The starting design was a 120-residue nanobody modelled against a mostly helical face of an MmcQ/YjbR family DNA-binding protein from Pelagibacterium. Nothing was measured: every structure and binding outcome was computed.

Target: MDFDDVFAVASKFPGVVRSTSYGTPSIKLGTKFLLREREPGILALQRPSIDERDMLIEADPGLFFITDHYRDYPYVLVRMDRLTPEHFRALFETIWREKATKSQISAYDR

Starting nanobody: QVQLVESGGGLVQAGGSLRLSCAASGFLYDPIMMAWYRQAPGKQRELVAAIFISGSTNYADFVKGRFTISRGNAKNTVYLQMNSLSVEDTAVYYCATIGINLSGKNDAYWGQGTQVTVSS

In silico complex, binder last:
């Protein structure tokens, strides 16, 4: 996937907007940061916990990784050229639901 | 509430085969990932195999092509076909998932485990 593909999937969720963070393309829910293309072809994607993030890396280290910068933060780095739209949607929905309002969740579940 | 129910463990002779099953319920959507872990006495829990919602699979190096993870037709079930078992494969095998429960909570969820014992 490229970042346009990432936004095409994410934009189907209520309240999602394309933005720029730290000079790179990003996606937010309103003002809440969710993800960015930290480097060409590498997403920095928020996860619900460090333990869940570490399980992803253990299960597919060719797709998921971190640097020392993220060791104590619930983020995972994802290789976009190995990521499918279905897999991204599943990963994105989980963070979107944690930060979305009840109204946004109702609109999505309709 | 999430439930993960493992079955198919037991006693097997070295060189034999077992098929483990895990039935997952209480998820809002199909789990992002389903996996098998194992823990032998006095050792840390370790990944055996994982399957993602994308259909991609990964295996620990010690599997060496002997085990196969697969999803059932009902996407809430995962299998581990274990062939060419050795005494070193003796452990409790745990089903694990990453997914969203019916209350919308995204987490890692674990089964109770099933014993696999390989006799020489």
């Amino acid at each position: 996937m490229d970042f346009d593909d990432v936004f095409a999937v994410a934009s189907k969720f209520p309240g999602v907007v394309r933005s720029t963070s730290y000079g790179t393309p990003s996606i937010k829910l309103g003002t809440k940061f969710l993800l960015r293309e930290r480097e060409p072809g590498i997403l920095a994607l928020q996860r619900p916990s460090i333990d869940e993030r570490d399980m992803l890396i253990e299960a597919d280290p060719g797709l998921f990784f971190i640097t020392d910068h993220y060791r104590d933060y619930p983020y995972v780095l994802v290789r976009m050229d190995r990521l499918t739209p279905e897999h991204f949607r599943a990963l994105f929905e989980t963070i979107w639901r944690e930060k979305a309002t009840k109204s946004q969740i109702s609109a999505y579940d309709r | 509430q999430v439930q993960l129910v493992e079955s198919g463990g037991g006693l097997v002779q070295a060189g034999g085969s077992l098929r483990l099953s895990c039935a997952a319920s209480g998820f809002l959507y199909d789990p992002i990932m389903m996996a098998w872990y194992r823990q032998a006495p006095g050792k840390q829990r370790e990944l055996v195999a994982a399957i993602f919602i994308s259909g991609s699979t990964n295996y620990a190096d010690f599997v060496k092509g002997r085990f196969t993870i697969s999803r059932g037709n009902a996407k809430n079930t995962v299998y581990l076909q274990m062939n060419s078992l050795s005494v070193e494969d003796t452990a409790v095998y745990y089903c694990a998932t990453i997914g969203i429960n019916l209350s919308g909570k995204n987490d890692a969820y674990w089964g109770q485990g099933t014993q696999v014992t390989v006799s020489s």

With each chain numbered sequentially, the nanobody's CDR1 lay against target Ala90, Leu91, Glu93 and Arg97. CDR2 covered the patch around target Ala59, Phe64 and His87, and CDR3 reached target Pro48, Glu52, Met55, Leu56 and Thr94. The framework also took part, its Tyr37 hydrogen-bonding to target Glu58. Each mutant was compared with the parent sequence, the best nanobody up to that point.

The first mutant had glutamine in place of Ile53, a CDR2 residue resting on target His87 and Ala90. The predicted verdict was an improved binder, and the mutation was kept. Gln53 only grazed target Ala90, while binder Met33 gained contact with target Met55 and binder Ile100 with target Arg97. The benefit may have come from the nanobody settling differently.

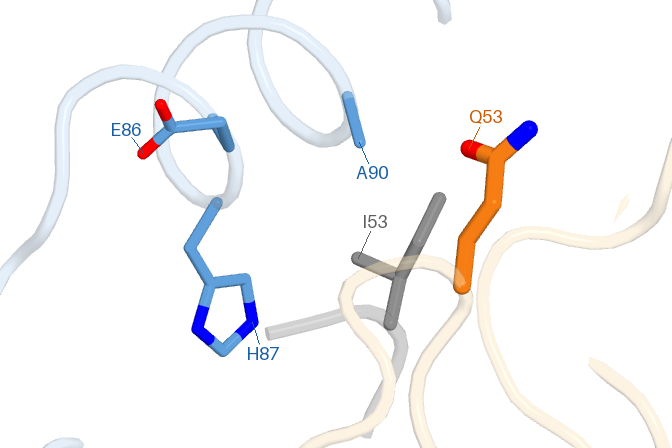
Glutamine (orange) in place of Ile53 (gray), beside target Glu86, His87 and Ala90 (blue). These views use one predicted model apiece and draw its polar contacts as dashes; the text counts only contacts that most of the models share.

Next came isoleucine in place of CDR1 Tyr29, which hydrogen-bonded to target Arg97, and alanine in place of CDR3 Asn106, which touched target Pro48 and hydrogen-bonded to the Thr94 backbone. Predicted binding increased, and both were carried forward. Ile29 met target Glu93, and Ala106 still touched target Pro48. Both hydrogen bonds seemed dispensable, though neither mutation could be credited alone.

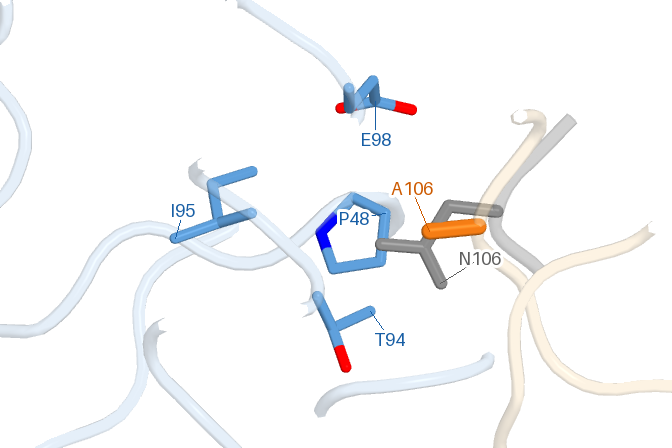
Alanine in place of Asn106, near target Pro48, Thr94 and Glu98.

Serine went in place of CDR1 Ile32, which lay on target Ala90, Leu91 and Thr94, and arginine in place of Ala106, beside target Pro48. Introduced into the parent sequence, they produced a large predicted loss in binding. Ser32 made no lasting contact; Arg106 formed a salt bridge with target Glu52 but approached target Arg47. Lost nonpolar packing and charge repulsion were both plausible causes.

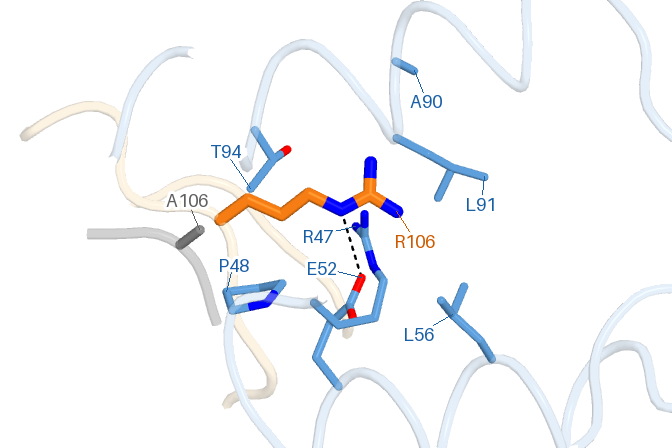
Arginine in place of Ala106, near target Arg47, Pro48 and Glu52.

Another mutant carried leucine in place of CDR2 Phe52, which spanned target Ala59, Asp60, Phe64 and His87. In CDR3 it had leucine in place of Asp107, hydrogen-bonded to target Ser49, and tyrosine in place of Ala108, which touched target Glu52 and Met55. The computed verdict was a greatly impaired binder. Leu52 missed target Phe64, Leu107 had no stable partner, and Tyr108 retained only target Met55. Any of these losses could have mattered.

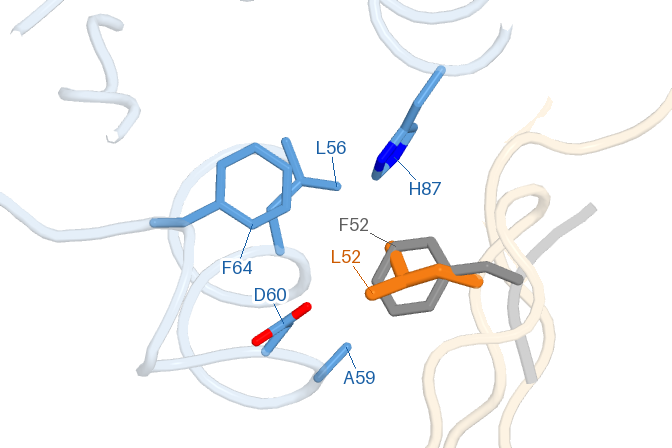
Leucine in place of Phe52, near target Ala59, Phe64 and His87.

Tyrosine in place of Phe52, on that same patch, was paired with glutamate in place of Asp107, the partner of target Ser49. Modelled binding decreased sharply. Tyr52 touched only target His87, and Glu107 lost the hydrogen bond. The added hydroxyl and the longer acid may each have fitted poorly.

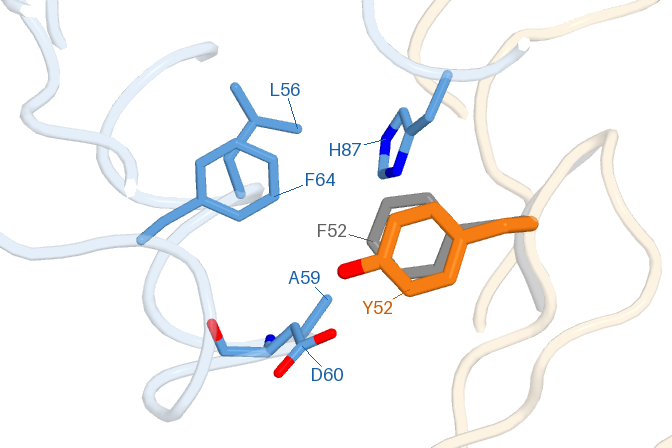
Tyrosine in place of Phe52, near target Asp60, Phe64 and His87.

Methionine was then tried in place of Phe52, with valine in place of CDR3 Ile100, which leaned on target Arg97. Together they produced a predicted loss in binding. Of the phenylalanine's partners, Met52 kept only target Phe64, while Val100 shifted to target Thr94. A flexible chain probably covered the patch less well than a ring, though the valine could have contributed.

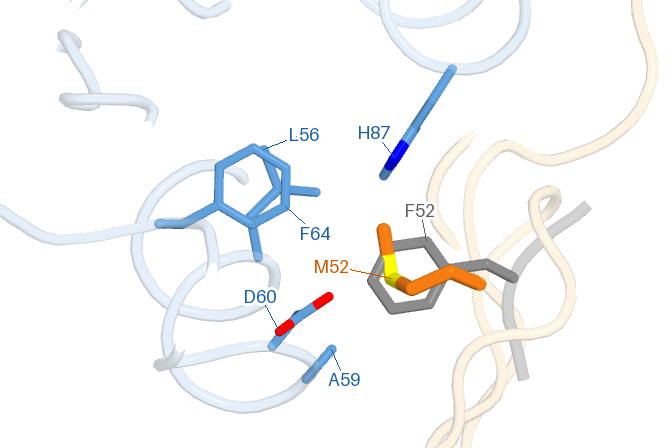
Methionine in place of Phe52, near target Ala59, Phe64 and His87.

Tyrosines were put in place of Ile32, against target Ala90, Leu91 and Thr94, and Ala108, against target Glu52 and Met55. The prediction was a much poorer binder. It could not be placed reliably on the target, so crowding by the rings remained a guess.

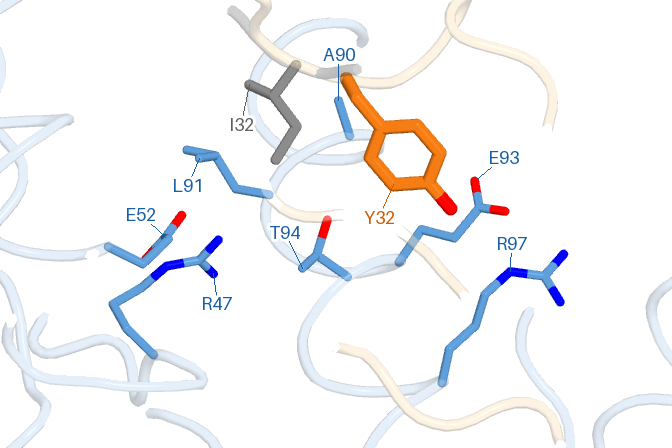
Tyrosine in place of Ile32, with target Ala90, Leu91 and Thr94.

Aspartate in place of CDR2 Asn58, which hydrogen-bonded to the backbone of target Ala59, accompanied leucine in place of CDR3 Ile98, which sat on target Glu52, Met55 and Leu56. Predicted binding was about unchanged, and the parent sequence stayed. Asp58 lost the bond but still touched target Ala59, and Leu98 kept the same partners. Similar size probably made both tolerable.

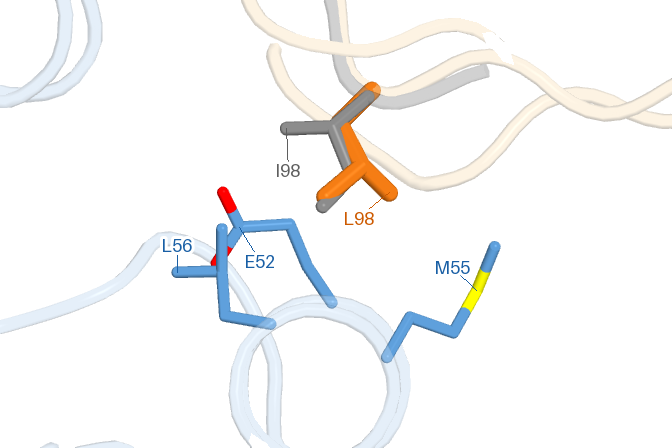
Leucine in place of Ile98, near target Glu52, Met55 and Leu56.

CDR1 next received valine in place of Ile29, which touched target Glu93, and proline in place of Met33, which touched target Met55 and Ala59. In the parent sequence, these caused a large computed loss in binding. No dependable arrangement emerged to explain it, although proline may have distorted the backbone.

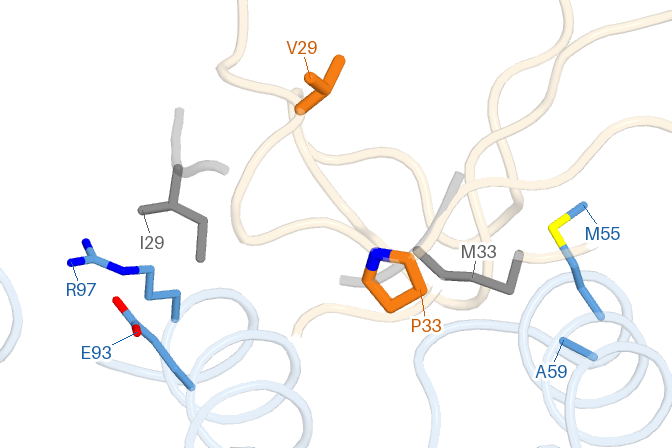
Proline in place of Met33 and valine in place of Ile29, laid onto the parent's pose near target Met55, Ala59, Glu93 and Arg97.

Leucine in place of Asn58, the partner of target Ala59, was combined with methionine in place of Ala106, beside target Pro48. The modelled verdict was a severely impaired binder. Its position on the target was uncertain, leaving no contacts to interpret; added bulk at either site was one possible cause.

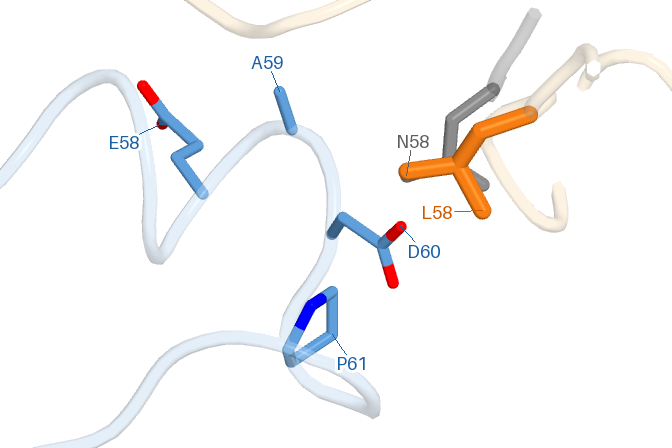
Leucine in place of Asn58, with target Glu58, Ala59 and Pro61.

Leucine in place of Phe52, on the target's Phe64 patch, returned alongside tyrosine in place of Asp107, which bonded to target Ser49. Predicted binding fell steeply. Leu52 reached only target Asp60, and Tyr107 found no consistent partner. As before, lost ring packing and the lost hydrogen bond could not be separated as causes.

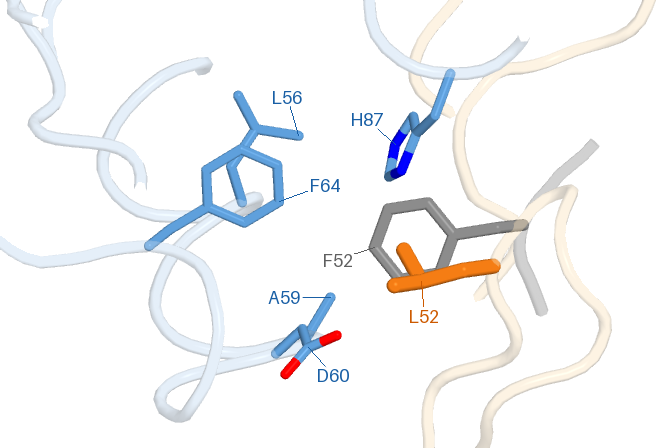
Leucine in place of Phe52, near target Asp60, Phe64 and His87.

Leucine went in place of Met33, which lay on target Met55 and Ala59, and threonine in place of CDR2 Ser54, which had no regular contact. The pair produced a predicted gain in binding and joined the parent sequence. Leu33 held the methionine's contacts, and Thr54 settled against target Glu86 and His87. Threonine's extra methyl may have helped, as may leucine's lower flexibility.

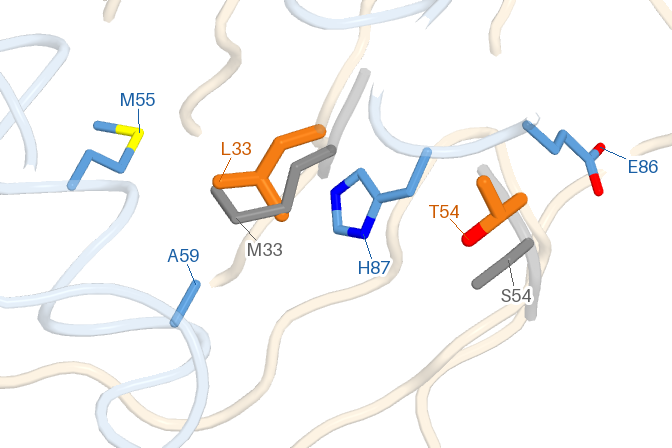
Leucine in place of Met33 and threonine in place of Ser54, near target Met55, Ala59, Glu86 and His87.

Threonine in place of Phe52, still on its patch, came with arginine in place of Thr54, which touched target Glu86 and His87. The predicted verdict was an impaired binder. Arg54 formed a salt bridge with target Glu86, but Thr52 lost steady contact, and the new charge pair apparently could not compensate.

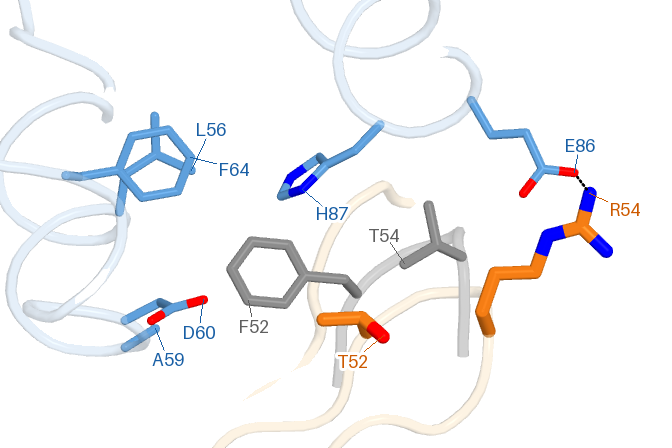
Threonine in place of Phe52 and arginine in place of Thr54, near target Phe64, Glu86 and His87.

Threonine in place of Phe52 was then tried alone, removing the ring from target Ala59, Asp60, Phe64 and His87. Computed binding decreased. Thr52 merely brushed target His87, and binder Thr54 lost its contacts too, suggesting that the ring also helped position the loop.

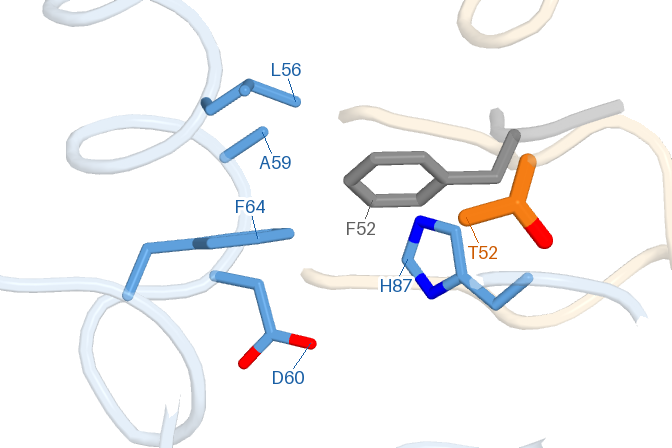
Threonine in place of Phe52, near target Ala59, Phe64 and His87.

A triple mutant had tryptophan in place of Asn58, bonded to target Ala59; asparagine in place of CDR3 Lys105, which skimmed target Glu98; and tyrosine in place of Ala106, which touched target Pro48 and made a backbone hydrogen bond to target Glu98. These produced a large predicted loss in binding. No trustworthy complex resulted, so a clash from the rings could only be suspected.

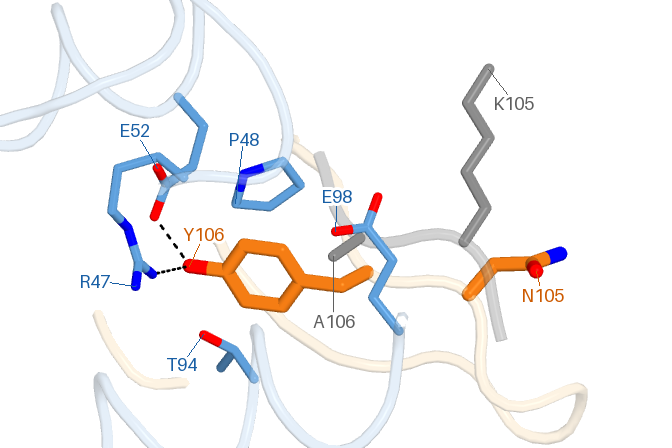
Tyrosine in place of Ala106 and asparagine in place of Lys105, with target Arg47, Pro48 and Glu98.

Tyrosine in place of Asn58, at target Ala59, was paired with tryptophan in place of Ile98, at target Glu52, Met55 and Leu56. The prediction was a far weaker binder. Tyr58 reached target Pro61 but lost the backbone bond, and Trp98 traded target Met55 and Leu56 for Pro48 and Ser49. Packing elsewhere also loosened, suggesting that the bulk had displaced the nanobody.

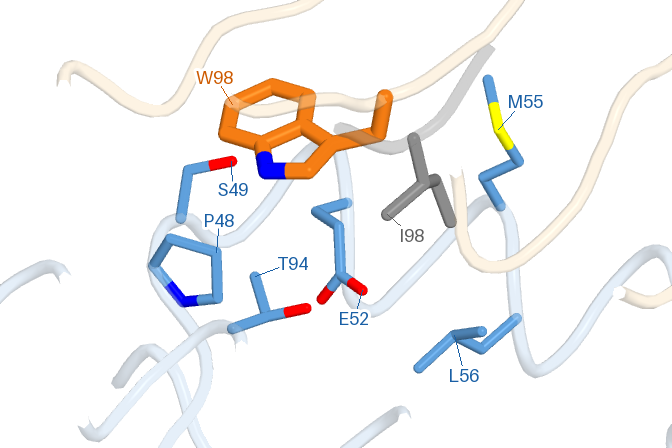
Tryptophan in place of Ile98, near target Pro48, Ser49, Glu52 and Met55.

Next came leucine in place of Ile32, on target Ala90, Leu91 and Thr94; isoleucine in place of CDR2 Ser56, which lacked a stable contact; and valine in place of Ala108, on target Asp51, Glu52 and Met55. Predicted binding increased, and all three were kept. Leu32 retained target Ala90 and Leu91, Ile56 grazed target His87, and Val108 held the same partners. Binder Gln53 gained a hydrogen bond to target Arg89, while binder Asp107 lost its bond to target Ser49. The contacts singled out no cause.

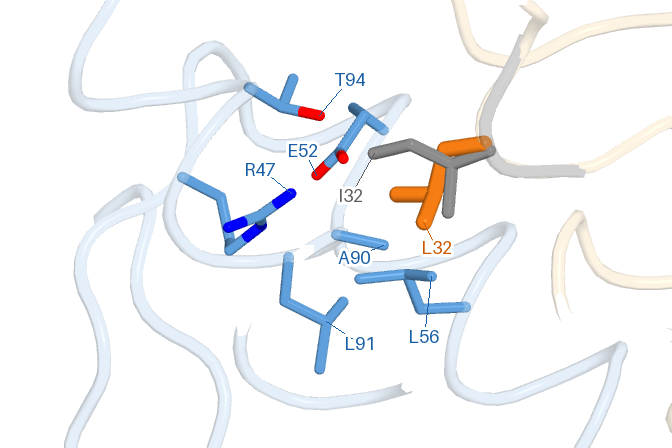
Leucine in place of Ile32, near target Ala90, Leu91 and Thr94.

Leucine was tried alone in place of Ile98, which rested on target Glu52, Met55 and Leu56. It produced essentially no change in predicted binding and was not kept. Leu98 met the same residues, so the patch seemed to accept either isomer.

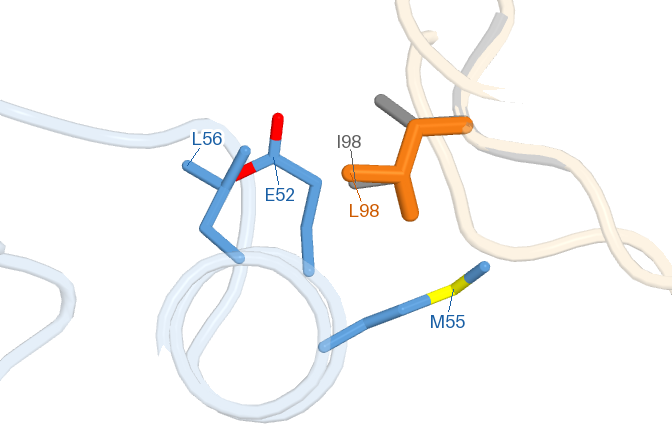
Leucine in place of Ile98, beside target Glu52, Met55 and Leu56.

The best design carried Ile29, Leu32, Leu33, Gln53, Thr54, Ile56, Ala106 and Val108. It was predicted to bind far better than the start, with a confidently modelled interface.

Final nanobody: QVQLVESGGGLVQAGGSLRLSCAASGFLIDPLLMAWYRQAPGKQRELVAAIFQTGITNYADFVKGRFTISRGNAKNTVYLQMNSLSVEDTAVYYCATIGINLSGKADVYWGQGTQVTVSS

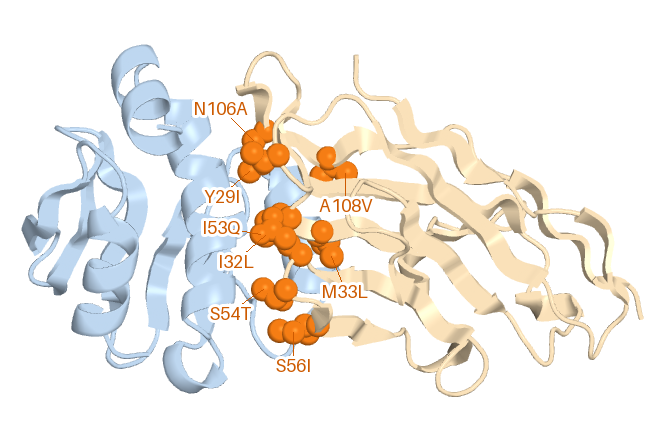
The final complex, with the target pale blue, the nanobody pale orange and its changed side chains as orange spheres.

For this target, the predictions favored mostly nonpolar side chains of moderate size, despite the many acidic residues at the site. Binder Leu33, Val108 and isoleucine or leucine at 98 gathered around target Met55, while binder Ile29, Leu32 and Ile100 lined the target helix from Ala90 to Arg97. Phenylalanine was preferred at binder position 52, against target Phe64 and His87, with threonine nearby at 54, and a small alanine suited position 106. Hydrogen bonds from binder Tyr37, Gln53 and Asn58 completed the interface, though the last appeared expendable. The predictions argued against replacing Phe52 and, on the less certain evidence of combined mutations, against serine or tyrosine at binder position 32, proline at 33, and bulky side chains at 58, 98, 106 or 108.